Nanobody mutations at the strand surface of an archaeal DUF2283 protein

The surface covered by this nanobody consisted mostly of beta strands, with a mixture of nonpolar, polar and charged side chains. It belonged to the target, a DUF2283 domain-containing protein from Archaea.

Target sequence: MNIKIRTTTKHLQARQEFKTSVKEIMIHEDLLNPKNETIAIGFAQGESSGIIEFTVAEFEKLYNEVKDKMHLIKSFKKFETGGALLFK

Starting nanobody: EVKLVESGGGLVQPGGSLRLSCAASGSTSRPWRMGWYRQTPGKQRDLVADIFLFGSTDYGDSVKGRFTISRDNTKNTVYLQMNSLKPEDTAVYYCYGFYPSGLRYWGQGTQVTVSS

Predicted complex (target, then binder):
């Protein structure tokens, strides 16, 4: 996993890059307020670690956009019929 | 008001074993990460071990193979099994939790002393 961040303001352009590894996909469950539930990617490698958190709506959009673009990724397994197979 | 309560520290002989526990309370959310840091006087806190919500682990190099971290999400509790203890493991051990709120919480620490 390679994280690249570009920050642009009226007075500053900055770029940050660091390499890390996906450790775990996590679900924040909220039984009292289900609309606040989130999906997160836990990452760590060496001295770097962190969490990237999505709302359910953001993750659904991500899922749908990946699904629509899977044919561009040659390493994904593909069935001859029925269209694209999501990478697990 | 998240609270982390450590237990299981104490005095043990070299080659002995201890099991630390840390119970988390005061939040409806489970911590995404829990773990243990240790500190000796005059030094920074060093990672001992941590564990993600569904069981992925990291260990400090000096404890790998001797210590095992585990987690019980039904009790919001993390455990550190410490085997083959050495005098160099003598430190204050702090429980740590990182929550979906983005906040980090620390326990008050428990003393582990490895001495004859």
């Amino acid at each position: 996993m390679n994280i690249k961040i570009r920050t642009t303001t009226k007075h500053l352009q900055a770029r940050q890059e660091f390499k890390t590894s996906v450790k775990e996909i996590m679900i924040h469950e909220d039984l009292l307020n289900p609309k606040n539930e989130t999906i997160a990617i836990g990452f760590a490698q060496g001295e770097s670690s962190g969490i990237i958190e999505f709302t359910v709506a953001e993750f659904e959009k991500l899922y749908n956009e990946v699904k629509d673009k899977m044919h561009l990724i040659k390493s994904f397994k593909k069935f001859e019929t029925g269209g694209a197979l999501l990478f697990k | 008001e998240v609270k982390l309560v450590e237990s299981g520290g104490g005095l043990v002989q070299p080659g002995g074993s201890l099991r630390l526990s840390c119970a988390a309370s005061g939040s409806t959310s489970r911590p995404w990460r829990m773990g243990w840091y240790r500190q000796t006087p005059g030094k920074q806190r060093d990672l001992v071990a941590d564990i993600f919500l569904f069981g992925s682990t990291d260990y400090g190099d000096s404890v790998k193979g001797r210590f095992t971290i585990s987690r019980d999400n039904t009790k919001n509790t993390v455990y550190l099994q410490m085997n083959s203890l050495k005098p160099e493991d003598t430190a204050v051990y702090y429980c740590y939790g990182f929550y979906p709120s983005g906040l980090r919480y620390w326990g008050q620490g428990t003393q582990v002393t490895v001495s004859s």

All structures were generated by a model, and the effects on binding were predicted from them rather than measured. Residues are numbered sequentially along each chain, without an antibody numbering scheme, and CDR1, CDR2 and CDR3 are the nanobody's three binding loops. Each variant was made from the best design so far, and its mutations were carried forward only if it came out ahead.

The first variant changed three neighbours in CDR2: Phe54Ser, Gly55Tyr and Ser56Thr. Their original contacts were unknown, because the starting nanobody could not be placed reliably on the target. The variant came out behind in the prediction. Its own placement was also uncertain, so no contact could explain the result.

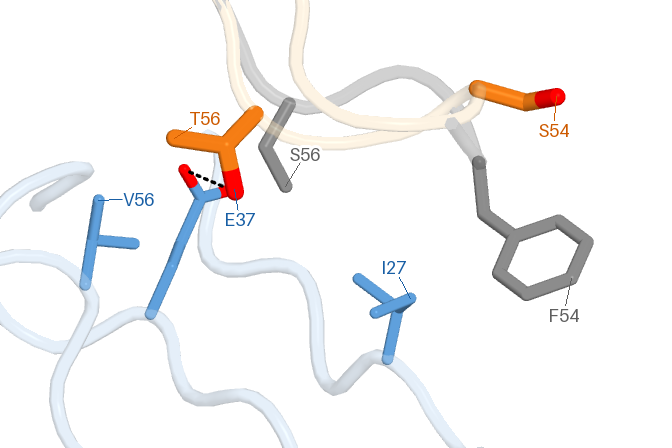
Ser56Thr and Phe54Ser are shown with target Ile27, Glu37 and Val56, the old binder laid onto the new pose, with old side chains gray, new ones orange and target residues blue. Dashes in these pictures mark polar contacts in a single prediction; only those that persist from model to model count as bonds in the text.

Phe54Lys and Gly55Asn made the same loop more polar, again at positions with no established contacts. The modelled interaction got weaker. There was still no dependable binding arrangement to interpret, and the starting sequence stayed.

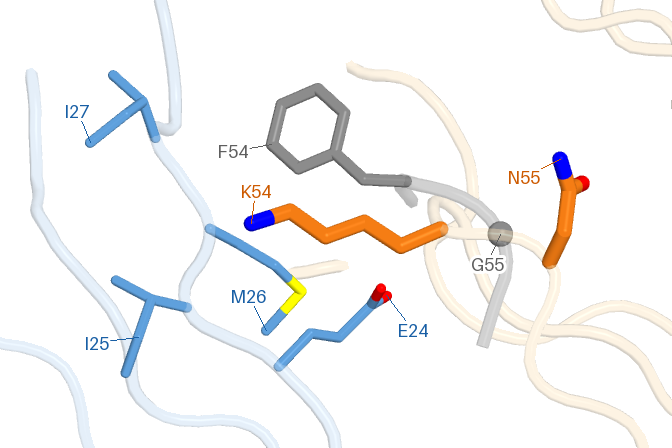
Phe54Lys and Gly55Asn appear beside target Glu24, Ile25, Met26 and Ile27.

Trp32Phe in CDR1 and Phe54Tyr in CDR2 exchanged aromatic rings whose partners were unknown. The modelled interface improved greatly, and both mutations were carried forward. The nanobody now had a well-defined position. Phe32 lay against target Met26, His28, Ala40, Ile51 and Glu53, while Tyr54 rested on target Glu24, Ile25 and Met26 and hydrogen-bonded through its backbone to Glu24. The smaller ring at 32 may have fitted where tryptophan could not, although the two mutations were not tested separately.

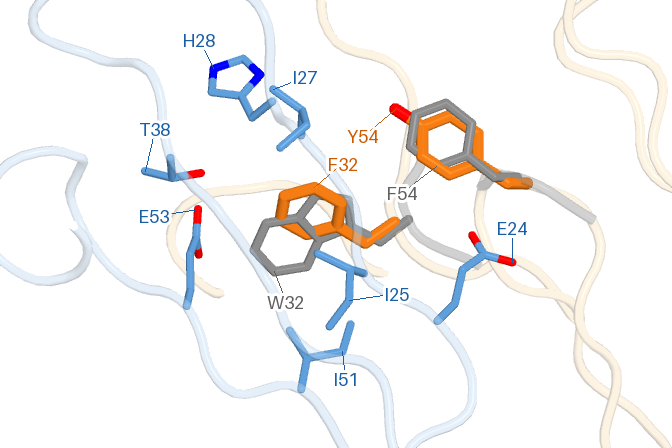
Trp32Phe and Phe54Tyr are drawn with target Glu24, Ile25, His28, Ile51 and Glu53.

Next came Gly55Phe and Thr57Ser. The backbone of Gly55 had formed a hydrogen bond to target Glu24, and Thr57 had only grazed target Lys23. This variant fell far behind in the prediction and could no longer be placed with confidence. Glycine allows backbone turns that other residues resist, so replacing it may have distorted CDR2.

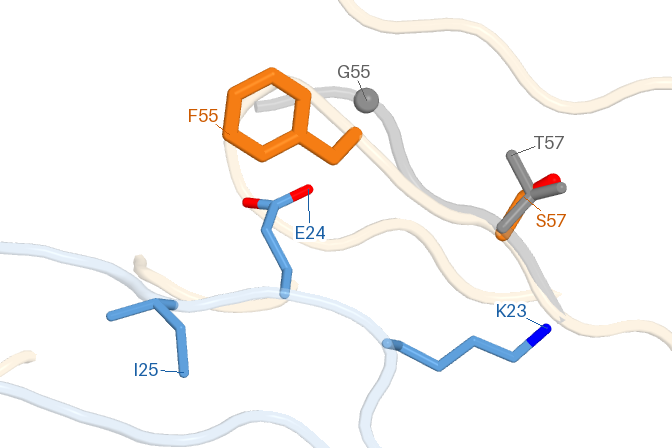
Gly55Phe and Thr57Ser are overlaid on the earlier design's pose near target Lys23, Glu24 and Ile25.

Asp50Tyr and Tyr54Glu replaced a residue that brushed target Ser49 and the ring that covered target Glu24 to Met26. The modelled interface deteriorated sharply, leaving no reliable arrangement. A glutamate at 54 would lose the ring's packing and bring negative charge near target Glu24, though the added bulk at 50 could also have contributed.

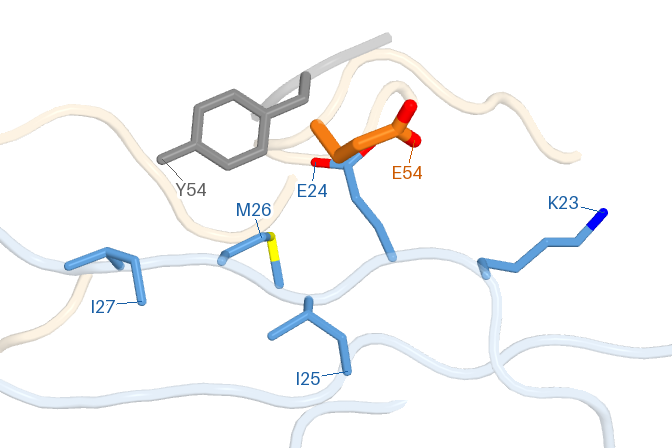
Tyr54Glu is superimposed on the earlier design's pose along target Lys23 to Ile27.

Leu53Lys was paired with Ser101Tyr in CDR3. Leu53 had touched target Met26 and made a backbone hydrogen bond to Glu24, while the backbone of Ser101 had bonded to target Glu53. The modelled interaction got stronger, and this became the best design so far.

Those contacts all survived, and Lys53 added a hydrogen bond to the backbone of target Ile27. Tyr101 reached across target His28, Asn36 and Thr38, hydrogen-bonding to His28 and the Asn36 backbone. Elsewhere, binder Phe52 gained contact with target Ala44 and Ile51, and binder Tyr54 also bonded to the Ile27 backbone. Both new side chains combine a nonpolar body with a polar tip, which probably let them pack and hydrogen-bond at once.

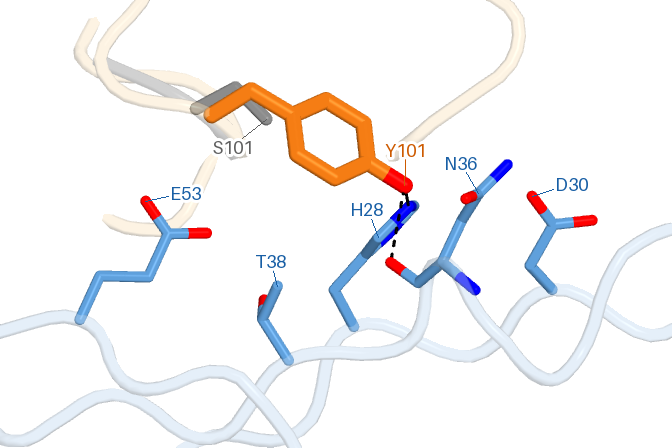
Ser101Tyr is shown among target His28, Asp30, Asn36, Thr38 and Glu53.

The following variant carried Ser56His and Phe98Trp. Ser56 had nestled against target Lys23 and Glu24, with hydrogen bonds to both, and Phe98 had leaned on target Ile51. The pair came out behind in the prediction. His56 kept the bonds to Glu24 but lost the one to the Lys23 backbone. Trp98 still touched Ile51, whereas binder Phe52 no longer did. The larger residues appeared to disturb existing contacts without finding new partners.

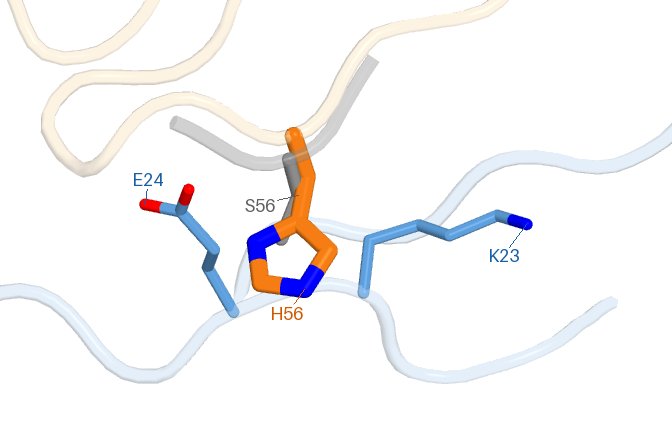
Ser56His appears next to target Lys23 and Glu24.

Phe52Lys, Asp58Gly and Tyr59Arg were introduced together. Phe52 had spanned target Lys23, Glu24, Met26, Gly42, Ala44 and Ile51, Asp58 had rested on Ala44, and Tyr59 had just reached Gly46. The modelled interaction became much weaker, and the nanobody's position grew uncertain. Putting a charge in place of the extensively packed ring at 52 was the likeliest cause, though it was not isolated.

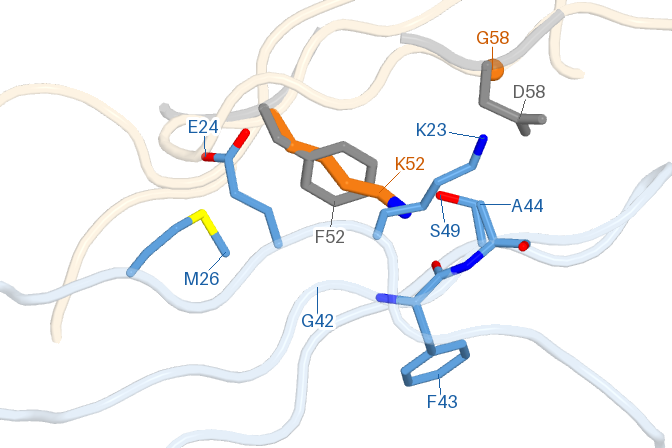
Phe52Lys and Asp58Gly are laid onto the earlier design's pose with target Lys23, Glu24, Met26, Gly42 and Ala44.

Phe32Trp, Phe98Trp and Tyr101Asp altered three aromatic residues. Both phenylalanines had touched target Ile51, and Phe32 and Tyr101 had shared target His28. A large deterioration of the modelled interface followed, with no trustworthy placement. Two tryptophans may have crowded Ile51, and aspartate at 101 would offer little packing while approaching the acidic target Glu53.

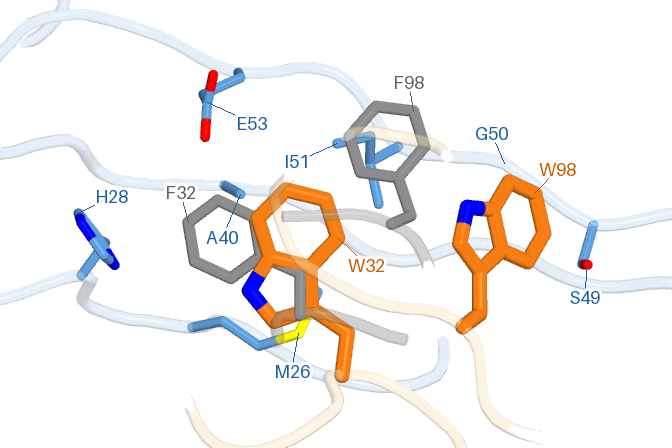
Phe32Trp and Phe98Trp are shown with target Met26, His28, Ala40, Ile51 and Glu53.

Another variant combined Ser29Gly, Phe98Met and Tyr101Val. Ser29 had skimmed target His28, Phe98 had met Ile51, and Tyr101 had covered His28, Asn36 and Thr38. The prediction put it far behind. Gly29 and Val101 made no consistent contact, Met98 lay against target Ser49 instead, and binder Phe52 also lost Ile51. Valine probably lacked both the reach and the hydroxyl needed to stand in for tyrosine.

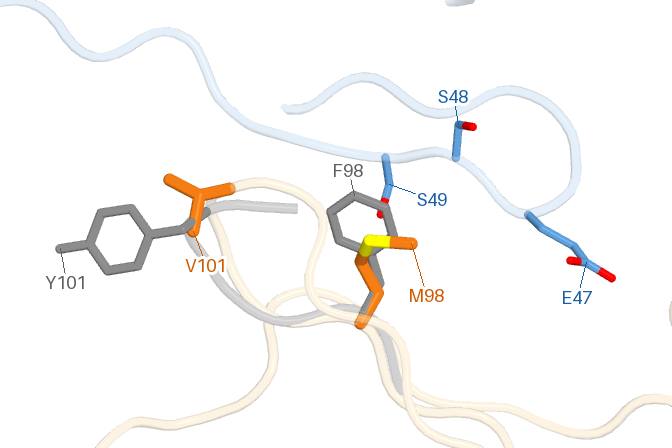
Tyr101Val and Phe98Met appear with target Glu47, Ser48 and Ser49, the old binder laid onto the new pose.

Tyr54Phe was then combined with Phe98Trp and Tyr101Asp. The two tyrosines had hydrogen-bonded to the target backbone at Ile27 and Asn36, respectively, and Phe98 had contacted Ile51. The modelled interaction weakened greatly, and no reliable complex emerged. Losing both hydroxyls may have mattered, but the two CDR3 mutations had already appeared in a large setback, so the share due to Tyr54Phe was unclear.

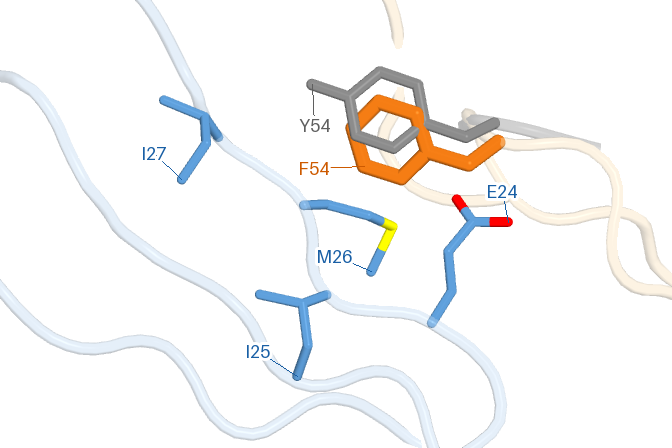
Tyr54Phe is overlaid on the earlier design's pose beside target Glu24 to Ile27.

Tyr54Gly and Pro100Met changed the ring lying along target Glu24 to Met26 and a proline resting on target His28. The modelled interface deteriorated severely. Gly54 retained only its backbone bond to Glu24, and binder Lys53 lost its own bond to that residue. Met100 still touched His28. The visible losses pointed to the missing tyrosine side chain, although removing proline might also have loosened CDR3.

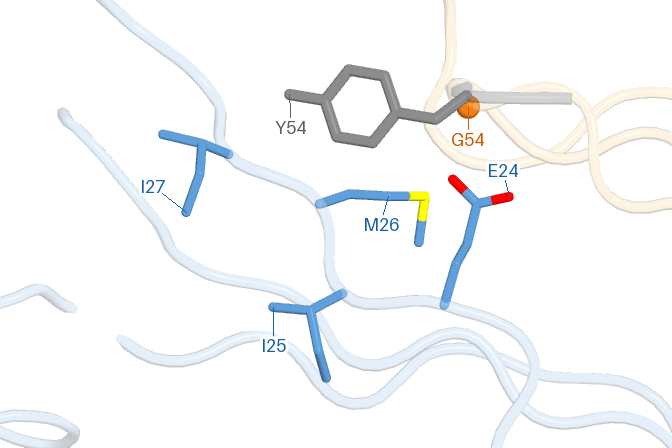
Tyr54Gly is drawn against target Glu24, Ile25, Met26 and Ile27.

Pro100Met was also tried with Lys53Leu, which restored the starting residue. Pro100 had contacted target His28, and Lys53 had engaged target Glu24, Met26 and the Ile27 backbone. This variant came out far behind in the prediction, without a dependable placement. Leucine's side chain cannot supply the bond to Ile27, and methionine lacks proline's rigidity, so either change could have been responsible.

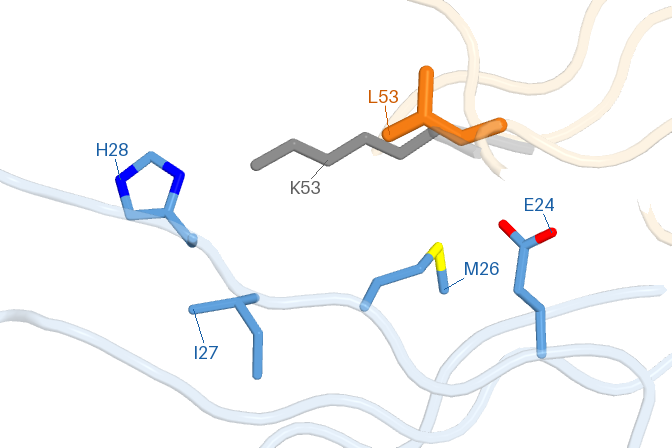
Lys53Leu is shown near target Glu24, Met26, Ile27 and His28.

Arg33Ser, Asp58Ser and Tyr96Arg made one change in each loop. Arg33 had hydrogen-bonded to target Ser49, Asp58 had touched target Ala44, and Tyr96 had no persistent partner on the target. The modelled interface improved, and all three mutations were kept. Ser33 only grazed target Ile51, Ser58 lightly touched target Lys23, Ala44 and Gln45, and Arg96 made no lasting contact. These sparse contacts did not explain the gain.

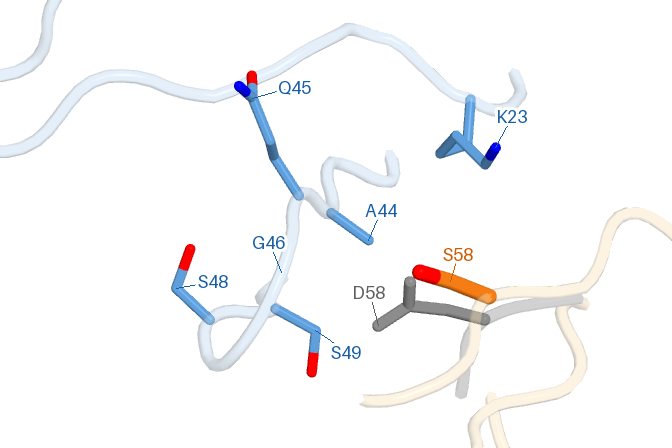
Asp58Ser appears with target Lys23, Ala44, Gln45 and Ser49.

Tyr54Phe, Gly55Thr and Ser56His changed three residues whose backbones all bonded to target Glu24. Tyr54 and Ser56 had also bonded to the target backbone at Ile27 and Lys23. The modelled interaction got weaker. The three backbone bonds to Glu24 persisted, but the side-chain hydrogen bonds disappeared, along with contact to target Ile25. Binder Phe32 and Phe52 both lost target Ile51, Phe52 traded Ala44 for Phe43, and binder Asp61 gained contact with target Glu47. The two hydroxyls may have helped set the loop's exact position.

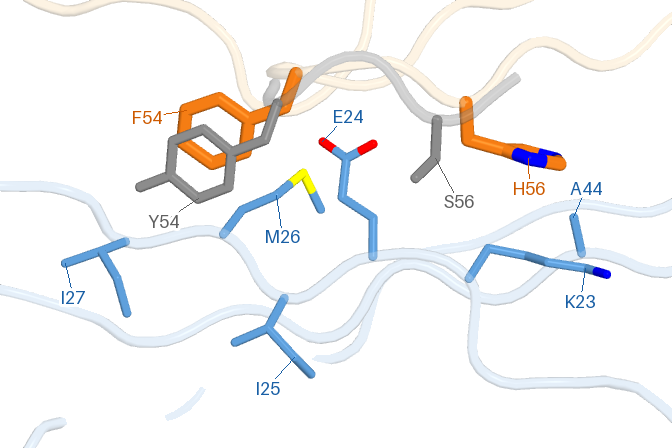
Tyr54Phe and Ser56His are drawn with target Lys23 to Ile27 and Ala44.

In Tyr54Trp, Ser56Asp and Tyr101Leu, the first two mutations replaced residues lining the target strand from Lys23 to Ile27, and the third replaced the ring over target His28, Asn36 and Thr38. The modelled interface deteriorated greatly, and its geometry became uncertain. All three hydroxyls were gone, and Asp56 may have been repelled by target Glu24.

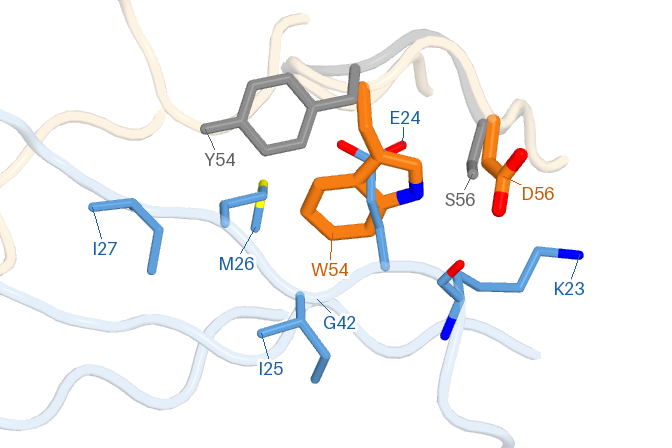
Tyr54Trp and Ser56Asp are superimposed on the earlier design's pose with target Lys23 to Ile27 and Gly42.

Ser56Asp was next paired with Pro100Ser. Ser56 had bonded to target Lys23 and Glu24, and Pro100 had sat against target His28. The variant finished far behind in the prediction and had no well-defined position. This was consistent with charge repulsion at 56, a more flexible CDR3, or both.

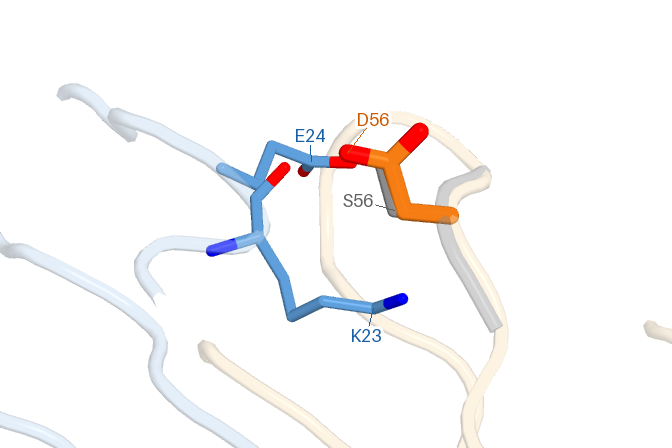
Ser56Asp is laid onto the earlier design's pose beside target Lys23 and Glu24.

Ser29Ala, Phe52Trp and Gly55Pro affected a faint contact with target His28, the ring lying between target Met26, Ala44 and Ile51, and a backbone bond to target Glu24. The modelled interaction weakened. Ala29 still grazed His28, and Trp52 reached target Phe43 and Ser49 but left Ala44. Pro55 lost the bond to Glu24, while binder Tyr54 and Ser56 stopped packing against target Ile25 and Lys23, respectively. Proline has no backbone NH to donate and restricts loop shape, which plausibly explained those losses.

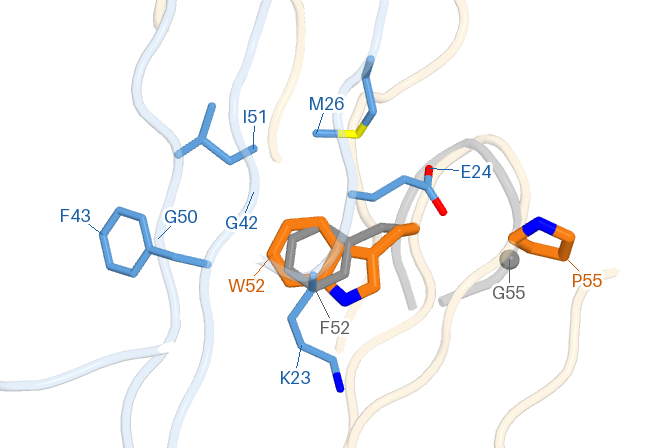
Phe52Trp and Gly55Pro are shown with target Lys23, Glu24, Met26, Phe43 and Ile51.

The best design overall carried Trp32Phe, Arg33Ser, Leu53Lys, Phe54Tyr, Asp58Ser, Tyr96Arg and Ser101Tyr. It came out far ahead of the starting nanobody in the prediction and had a confidently modelled interface.

Final nanobody: EVKLVESGGGLVQPGGSLRLSCAASGSTSRPFSMGWYRQTPGKQRDLVADIFKYGSTSYGDSVKGRFTISRDNTKNTVYLQMNSLKPEDTAVYYCRGFYPYGLRYWGQGTQVTVSS

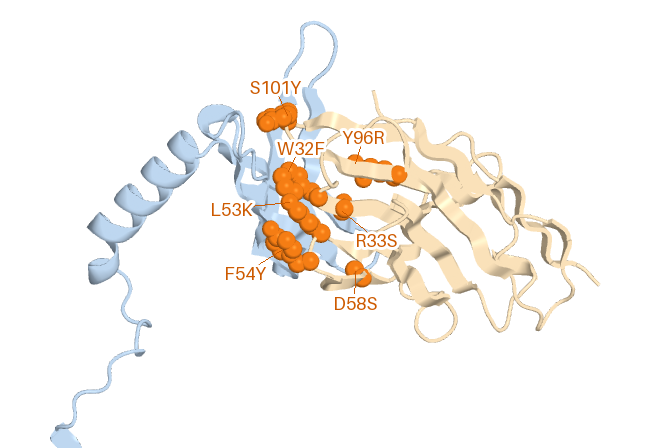
The whole final complex is shown with the target pale blue, the binder pale orange and the side chains that differ from the start as orange spheres.

Overall, the predictions favored a binder that ran CDR2 along the target strand from Lys23 to Ile27, with the backbone of binder residues 53 to 56 hydrogen-bonding to target Glu24. The preferred residues were lysine at 53, tyrosine at 54 and serine at 56, whose polar tips reached the target backbone, and glycine at 55. Phenylalanines at binder positions 32, 52 and 98 covered the nonpolar patch around target Met26 and Ile51. In CDR3, Pro100 and Tyr101 met target His28, with the tyrosine extending to Asn36 and Thr38. The serines at 33 and 58 and arginine at 96 were favored as a group, for reasons that remained unclear.

The predictions disfavored variants that enlarged those phenylalanines to tryptophan, put acidic residues at 54, 56 or 101, removed the rings at 52, 54 or 101, or replaced Gly55 or Pro100. Because every variant carried several mutations, these preferences were inferred from recurring patterns and were not established for any position alone.